# A nanobody meets a DUF1905 domain, one step at a time

A tryptophan sits in a loop of our target, offering a binder both a broad ring to lean on and an NH to hydrogen-bond with. The target is a DUF1905 domain-containing protein from the Patescibacteria group, and the binder is a nanobody. Every structure here is computed, and so is every verdict on whether binding rises, falls or holds steady.

Target: MKKVLVKKNLGKKVKKIKKYKLTLKVWKWPGDGAWHFVTLPKNLYTEIRGIHGKGMVPIRTTVYKTTWDNSLFPHTQSQSYILAIRKSVRNAEGIFEGDEIPVSFVLR

Starting nanobody: QVQLQESGGGLVQPGGSLRLSCAASGSVSGIAFAGWYRQPPGKQREWVATIDLSGVADYADSVKGRFAISRDNAKNTVYLQMNDLKPEDTAVYYCNAQGDGGISWGQGTQVTVSS

In silico complex, binder last:
């Protein structure tokens, strides 16, 4: 189900917020830094790019009991967004490479 | 939280070039991905370019072929090489980047292209 949040401005109506819910596999970047990501399904690339346009997409992400602000990064080569699962979240929630995790987010 | 400082802006004639830098500090793991945005006078901030961990870049149509984003991971620095500058490129240029503590923004650097 899609819900759209529009940042509240004086005199403007509040729209429904779409919450995206996915089960995604954590993969590890093979280079320096040991960064971990999940990759969104390709259909969401078209959908979210249609809403937001080009560039990184500000989101509020929840995995298990941890919520944080992050961004979807448009990976042009695969036509998909990728999302970093930062080290503090992985430590707090016991997340490792190869895990399938329940990721939810809203656009900000 | 990573801290970002832009530099390299200035006044340049049309057709000229500038190289902007965005230096990151306070991040143990460096930066994962980064972008450049700009705010022209009297307009909303607009996206210019993004770069991923491997150096793969994407660009706004208005700058494609003229601007090049790059990164130097040893220095935790992201660059924007701007060539064939036009008056329409006049703006305050901002970088952002994903670091350990999330997304941070710099304070901006002014680029003025004056005929």
């Amino acid at each position: 189900m899609k819900k759209v949040l529009v940042k509240k401005n004086l005199g403007k109506k509040v729209k429904k917020i779409k919450k995206y819910k996915l089960t995604l596999k954590v993969w590890k970047w093979p280079g320096d830094g040991a960064w971990h990501f999940v990759t969104l399904p390709k259909n969401l690339y078209t959908e979210i790019r249609g809403i937001h346009g080009k560039g990184m997409v500000p989101i509020r992400t929840t995995v298990y009991k941890t919520t944080w602000d992050n961004s979807l990064f448009p990976h042009t080569q695969s036509q998909s967004y990728i999302l970093a699962i930062r080290k503090s979240v992985r430590n707090a929630e016991g997340i490792f490479e190869g895990d399938e995790i329940p990721v939810s987010f809203v656009l900000r | 939280q990573v801290q970002l400082q832009e530099s390299g802006g200035g006044l340049v004639q049309p057709g000229g070039s500038l190289r902007l830098s965005c230096a990151a500090s306070g991040s143990v793991s460096g930066i994962a991905f980064a972008g450049w945005y700009r705010q022209p006078p009297g307009k909303q901030r607009e996206w210019v370019a993004t770069i991923d961990l491997s150096g793969v870049a994407d660009y706004a149509d208005s700058v494609k072929g003229r601007f090049a984003i790059s990164r130097d991971n040893a220095k935790n620095t992201v660059y924007l090489q701007m060539n064939d500058l036009k008056p329409e490129d006049t703006a305050v240029y901002y970088c952002n980047a994903q670091g350990d503590g999330g997304i941070s923004w710099g304070q901006g650097t002014q680029v003025t292209v004056s005929s």

Numbering runs sequentially along each chain, with no antibody scheme. That tryptophan is the target's Trp35, and it shares the site with Trp29, Phe37, Met56 and Phe73, plus polar residues such as Asn70 and Arg86. Each step makes substitutions in the best nanobody design so far.

## Serine 29 to tryptophan, serine 54 to phenylalanine, aspartate 58 to asparagine

Ser29 in CDR1 rests against the target's Trp35. In CDR2, Ser54 grazes target Trp29, and Asp58 forms a salt bridge with target Arg49. The variant's predicted binding underperforms the starting design. No reliable pose emerges, perhaps because two large rings are hard to fit where serines sat.

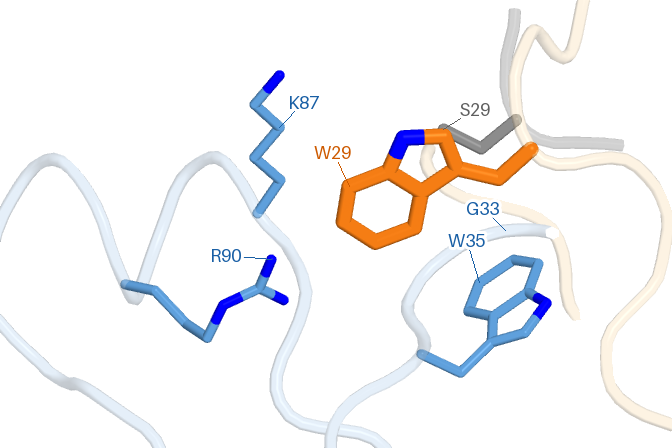
Serine 29 to tryptophan near target Trp35, Lys87 and Arg90, with the old side chain gray, the new one orange and the target blue. Only one of the repeated predictions is pictured each time, with dashes for its possible hydrogen bonds; the description keeps to bonds found in a majority of the models.

## Serine 54 to glycine, glycine 99 to threonine, isoleucine 103 to valine

Ser54 brushes the target's Trp29, while in CDR3 Gly99 brushes its Trp35 and Ile103 lies against its Ser71. Computed against the starting design, the outcome is positive for binding, and all three substitutions carry forward.

Gly54 and Thr99 remain marginal contacts, Val103 now meets target Asn70, and the nanobody's Asp52 gains target Trp29. Ser29's packing and Asp58's salt bridge disappear, as does a like-charge pairing of nanobody Lys64 with target Lys54. The interface may settle more comfortably, but no single substitution can claim the credit.

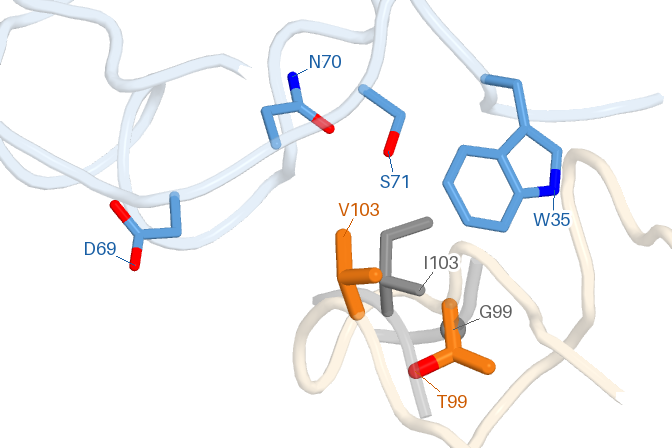
Isoleucine 103 to valine and glycine 99 to threonine, with target Trp35, Asn70 and Ser71.

## Glycine 30 to serine, phenylalanine 33 to isoleucine, glycine 54 to aspartate

Gly30 and Gly54 skim the target's Trp35 and Trp29, respectively, while Phe33 in CDR1 nestles against its Phe37, Phe73 and Ile82. Predicted affinity is compromised. Ser30 and Asp54 each hydrogen-bond to their tryptophan, but Ile33 trades target Phe37 and Ile82 for Met56. The lost ring packing may outweigh the new bonds.

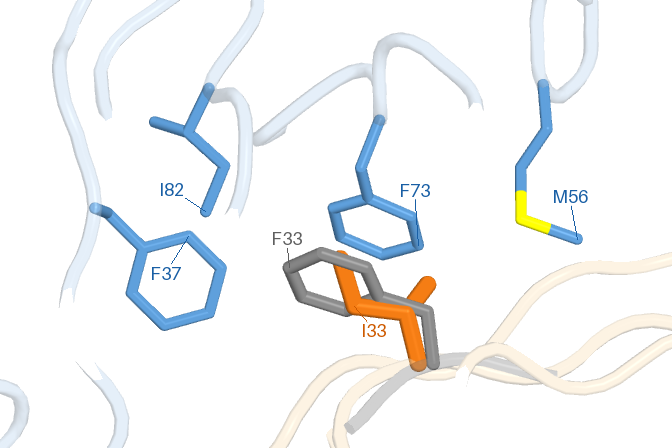
Phenylalanine 33 to isoleucine, with target Phe37, Met56, Phe73 and Ile82.

## Isoleucine 51 to tyrosine, aspartate 58 to histidine, glutamine 98 to alanine

Ile51 and Asp58 make glancing contact with the target's Phe73 and Thr76, and Gln98 in CDR3 hydrogen-bonds to its Asn70. This variant is predicted to be a much weaker binder than the best design so far, and has no dependable pose. Alanine cannot keep that hydrogen bond, though either new ring could also be responsible.

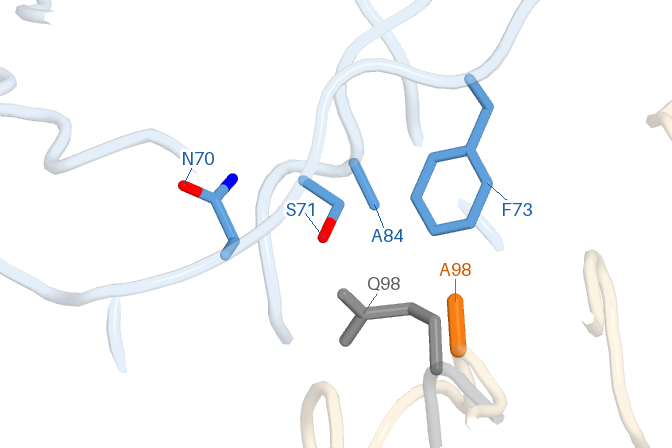
Glutamine 98 to alanine, with target Asn70, Ser71, Phe73 and Ala84.

## Glutamine 98 to asparagine

This time only Gln98, the partner of target Asn70, changes. After the substitution, the nanobody is expected to hold on more tightly, and Asn98 carries forward. The hydrogen bond survives, although Asp52 slips off target Trp29. Asparagine offers the same amide on a shorter arm, which may cost less flexibility to fix in place.

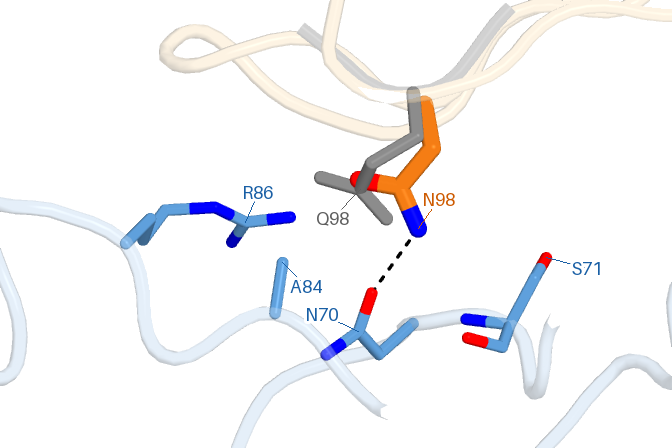
Glutamine 98 to asparagine, with target Asn70, Ser71, Ala84 and Arg86.

## Aspartate 52 to methionine

Asp52 in CDR2 sits against the target's Phe73. The variant's predicted binding parallels the best design so far, so aspartate stays. Met52 also reaches target Ile82, the nanobody's Phe33 picks up target Met56, and Asn98 bonds to the backbone of target Ser71. These extra contacts bring no evident gain.

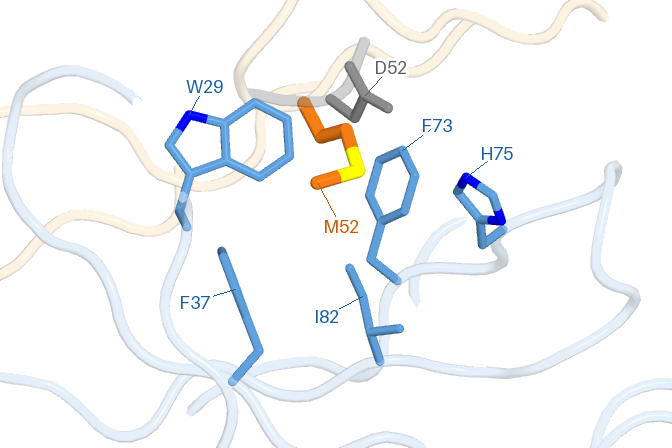
Aspartate 52 to methionine, with target Trp29, Phe37, Phe73 and Ile82.

## Isoleucine 31 to glutamate, phenylalanine 33 to leucine, aspartate 58 to glycine

Ile31 grazes the target's Trp35, Phe33 fills its hydrophobic patch around Phe73, and Asp58 now hydrogen-bonds to its Thr76. The computed outcome is strongly negative for binding, with no trustworthy pose. Losing the ring, losing the hydrogen bond and adding a charge near Trp35 could each contribute.

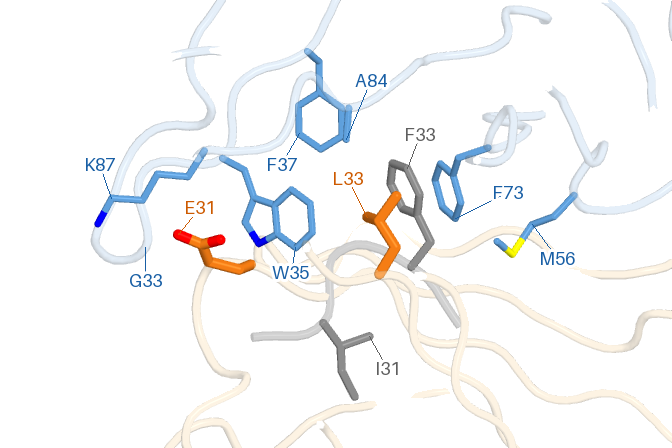
Phenylalanine 33 to leucine and isoleucine 31 to glutamate, with target Trp35, Phe37, Met56 and Phe73.

## Threonine 99 to glutamate, aspartate 100 to leucine, glycine 102 to glutamine

In CDR3, Asp100 leans on the target's Trp35, Thr99 lightly touches its Trp35 and Arg86, and Gly102 skims that arginine. Predicted affinity is badly compromised. The complex cannot be placed with confidence, so we can only guess that larger side chains disturb the loop's shape.

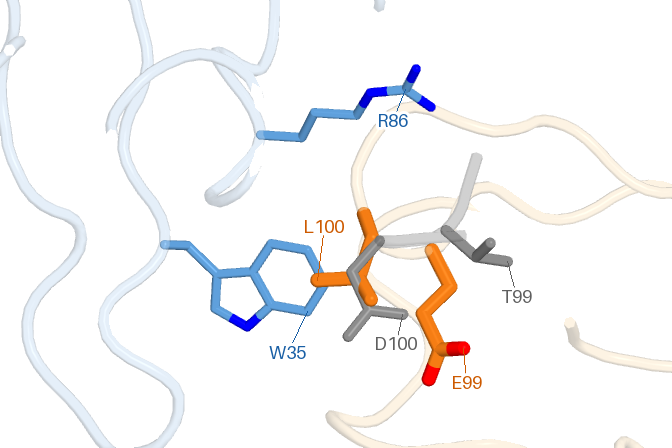
Aspartate 100 to leucine and threonine 99 to glutamate, with target Trp35 and Arg86.

## Glycine 35 to proline, leucine 53 to glutamate, glycine 54 to arginine

The nanobody's Gly35 brushes target Met56, and Gly54 brushes target Trp29. Leu53 in CDR2 tucks among the target's Trp29, Trp35 and Phe37. The variant is modelled as a far weaker binder, without a convincing pose. Burying a charge among those rings is probably costly, and proline may distort the nanobody's backbone.

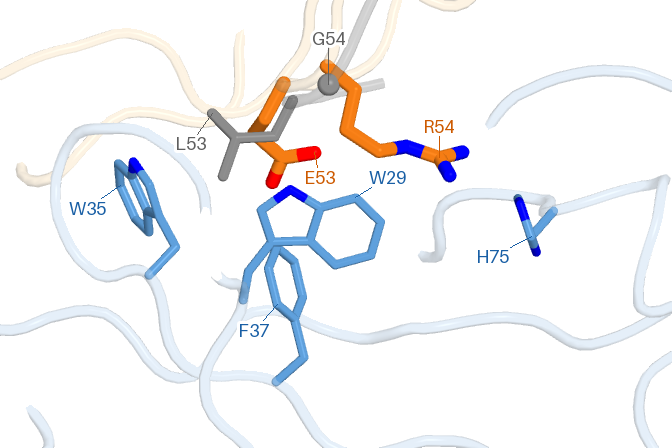
Leucine 53 to glutamate and glycine 54 to arginine, with target Trp29, Trp35 and Phe37.

## Valine 56 to isoleucine

Val56 in CDR2 has no consistent contact with the target. After the substitution, the nanobody is expected to hold on about as tightly as before, and valine stays. Ile56 just reaches target Gln77, suggesting that one extra carbon at the rim matters little.

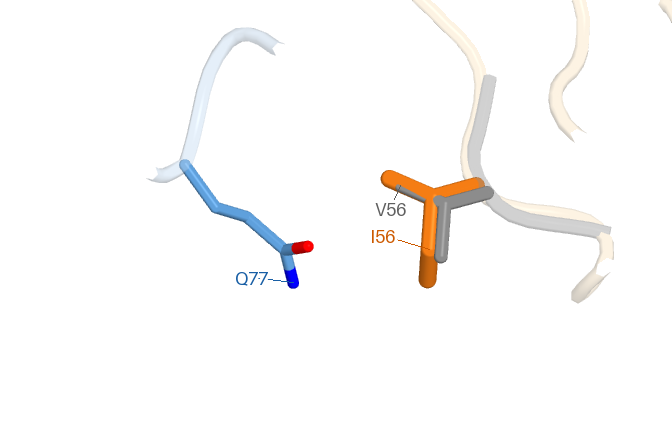
Valine 56 to isoleucine, with target Gln77.

## Isoleucine 31 to leucine

Ile31 in CDR1 makes only light contact with the target's Trp35. The variant's predicted binding underperforms the best design so far. Leu31 grazes the same tryptophan, so the contacts do not explain the drop.

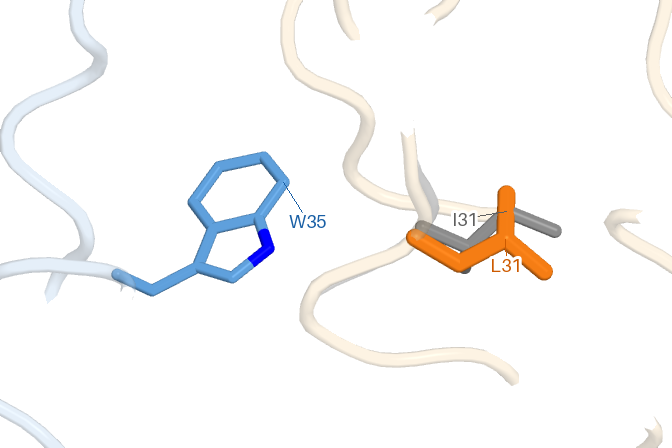
Isoleucine 31 to leucine, with target Trp35.

## Aspartate 52 to glutamate, leucine 53 to isoleucine, aspartate 58 to asparagine

Asp52 rests on the target's Phe73, Leu53 sits in its aromatic cluster, and Asp58 bonds to its Thr76. The computed outcome is heavily negative for binding. Glu52 adds target His75 and hydrogen-bonds to Thr76, while Asn58 loses its bond there. Ile53 keeps leucine's partners, though its different branching may fit them less well. The cause remains unresolved.

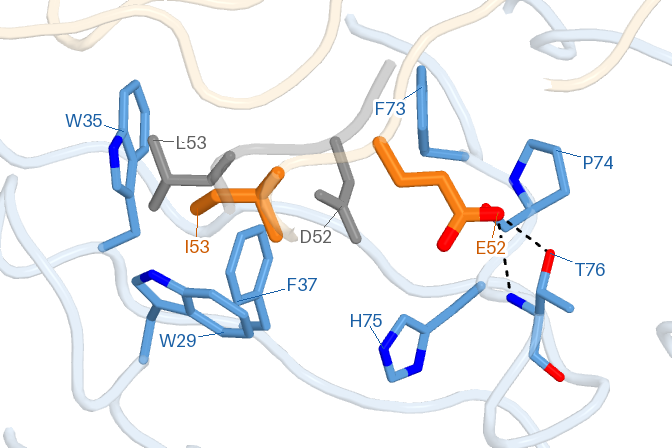
Leucine 53 to isoleucine and aspartate 52 to glutamate, with target Trp29, Trp35, Phe37, Phe73 and Thr76.

## Phenylalanine 33 to tryptophan, glycine 35 to leucine, glycine 102 to aspartate

Phe33 contacts the target's Phe37, Phe73 and Ile82, while Gly35 and Gly102 skim its Met56 and Arg86. Predicted affinity is severely compromised.

Yet contacts multiply. Trp33 adds target Met56 and Ala84, Leu35 presses on Met56, and Asp102 and Asp100 form salt bridges with target Arg86 and Arg90. The nanobody's Asn96 loses Met56, hinting that the added bulk displaces a better fit.

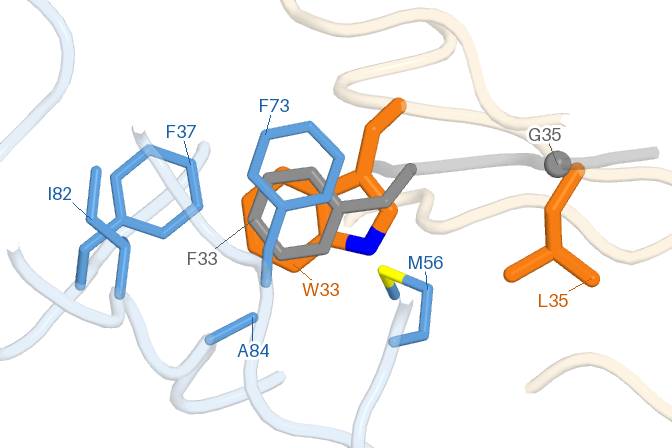
Phenylalanine 33 to tryptophan and glycine 35 to leucine, with target Phe37, Met56, Phe73 and Ala84.

## Threonine 50 to valine

Thr50 in CDR2 lies against the target's Met56 and Phe73. The valine variant is predicted to be a weaker binder than the best design so far. It keeps both contacts and nearly the same shape, so the hydroxyl presumably matters in a way the contacts do not reveal.

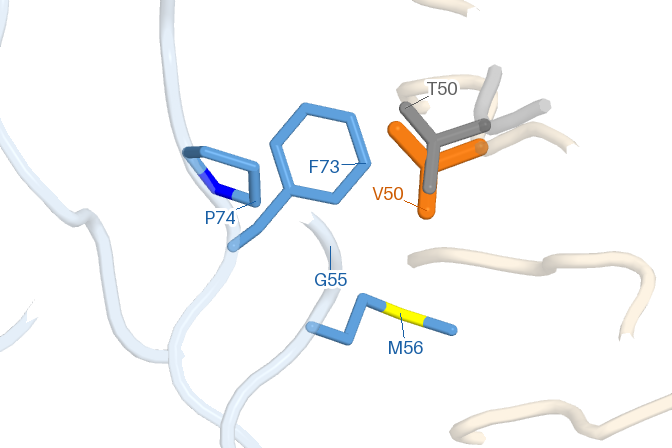
Threonine 50 to valine, with target Met56 and Phe73.

## Glycine 30 to serine

Gly30 in CDR1 hardly reaches the target's Trp35. After this substitution, the nanobody is expected to hold on more tightly, and Ser30 carries forward. It hydrogen-bonds to Trp35, likely anchoring the loop with little added bulk. The same substitution appeared in the third step, where its companions apparently masked the benefit.

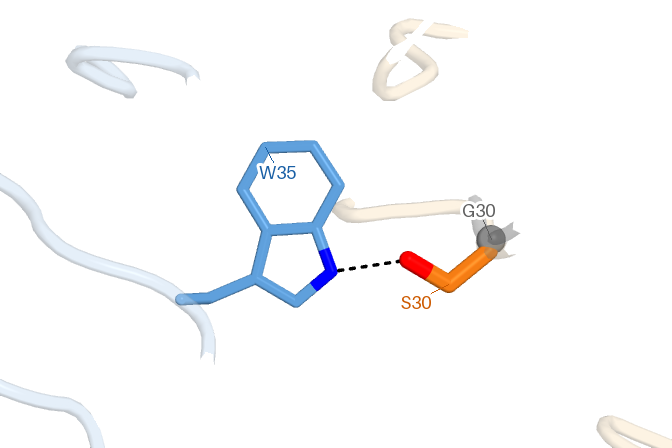
Glycine 30 to serine, with target Trp35.

## Isoleucine 31 to leucine, phenylalanine 33 to isoleucine, glycine 54 to aspartate

Ile31 and Gly54 brush the target's Trp35 and Trp29, and Phe33 meets its Phe37 and Phe73. The variant's predicted binding falls far short of the best design so far, and no reliable pose appears. Leu31 was already unfavorable alone, and removing the ring may compound that.

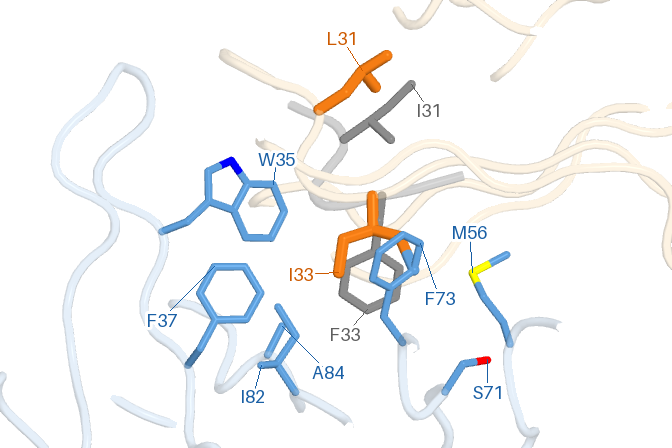
Phenylalanine 33 to isoleucine and isoleucine 31 to leucine, with target Trp35, Phe37 and Phe73.

## Asparagine 98 to leucine

Asn98 hydrogen-bonds to the target's Asn70. The computed outcome is sharply negative for binding. Leu98 gives up that bond and leans on target Trp35. The nanobody's Asp100 loses Trp35 and its Asn96 loses target Met56, though Gly101 gains a backbone bond to target Arg86. Since leucine is close to asparagine in size, the amide is probably what holds CDR3 in position.

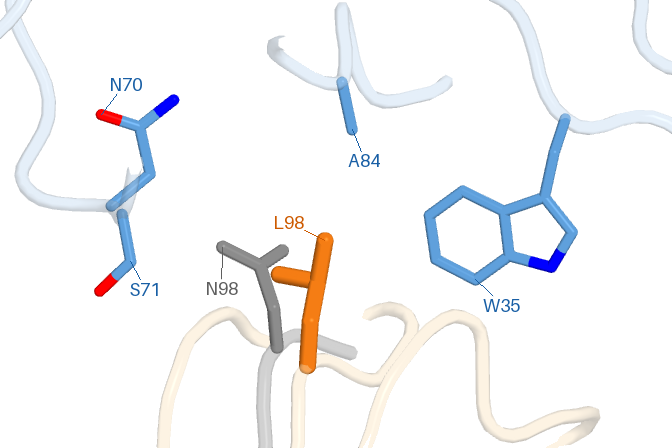
Asparagine 98 to leucine, with target Trp35, Asn70 and Ser71.

## Phenylalanine 33 to isoleucine, glycine 35 to tryptophan, leucine 53 to phenylalanine

Phe33 contacts the target's Phe37 and Phe73, Gly35 grazes its Met56, and Leu53 occupies its aromatic cluster. Predicted affinity is greatly compromised.

Ile33 keeps both partners, the nanobody's new tryptophan meets target Met56, and Phe53 adds target Trp27 and Ile82. But the pose shifts, breaking hydrogen bonds from Ser30 to target Trp35 and from framework Tyr37 to the Met56 backbone. The larger rings may push the nanobody out of register.

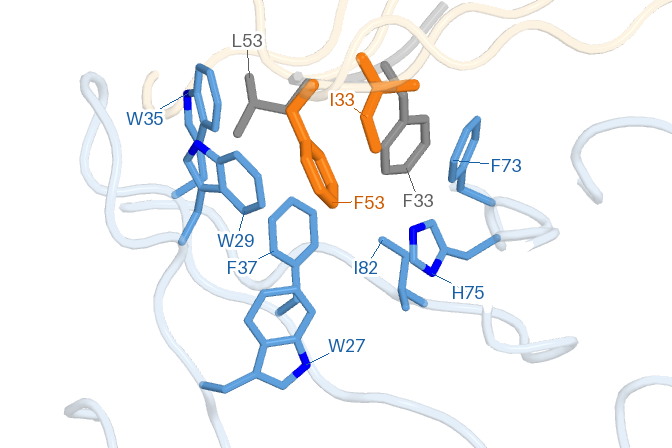
Leucine 53 to phenylalanine and phenylalanine 33 to isoleucine, with target Trp27, Trp29, Trp35, Phe37 and Phe73.

## Phenylalanine 33 to isoleucine

Here Phe33, resting against the target's Phe37 and Phe73, changes alone. The variant is predicted to be a much weaker binder. Ile33 keeps Phe73 but exchanges Phe37 for Met56, and a new salt bridge from nanobody Asp61 to target Lys54 does not compensate. Phenylalanine's flat ring probably suits this patch better than a smaller, branched chain.

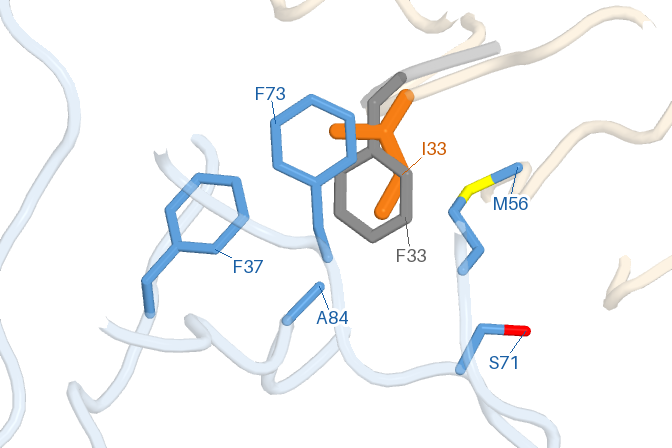
Phenylalanine 33 to isoleucine, with target Phe37, Met56 and Phe73.

## What this target wants

The best design overall comes from the fifteenth step and carries Ser30, Gly54, Asn98, Thr99 and Val103. Its predicted binding is far better than the starting design's, with a confidently modelled interface.

Final nanobody: QVQLQESGGGLVQPGGSLRLSCAASGSVSSIAFAGWYRQPPGKQREWVATIDLGGVADYADSVKGRFAISRDNAKNTVYLQMNDLKPEDTAVYYCNANTDGGVSWGQGTQVTVSS

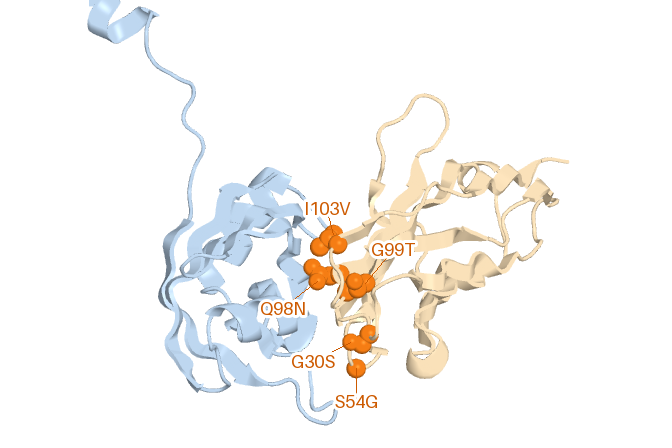
The final complex, with the target pale blue, the nanobody pale orange and the side chains that differ from the start as orange spheres.

The predictions favor a closely fitted hydrophobic center, with the nanobody's Phe33 against target Phe37 and Phe73, and its Leu53 among target Trp29, Trp35 and Phe37. The evidence for leucine is less direct, since it never changes alone. Ala32, Thr50, Asp52 and Asp100 add packing, while Trp47, Tyr37 and Asn96 hold the target's loop from Lys54 to Met56.

Around that center, they favor short polar side chains: serine at nanobody position 30 for target Trp35, and asparagine at 98 for target Asn70, with Val103 alongside. Isoleucine at 31 and threonine at 50 both beat close lookalikes, whereas 52 tolerates methionine and 56 tolerates isoleucine.

They argue against removing the ring at 33 or the amide at 98 and, more tentatively, against putting a charge at 53 or crowding the nanobody's glycines at 35, 54 and 102. On this target, extra contacts alone are a poor guide to predicted binding.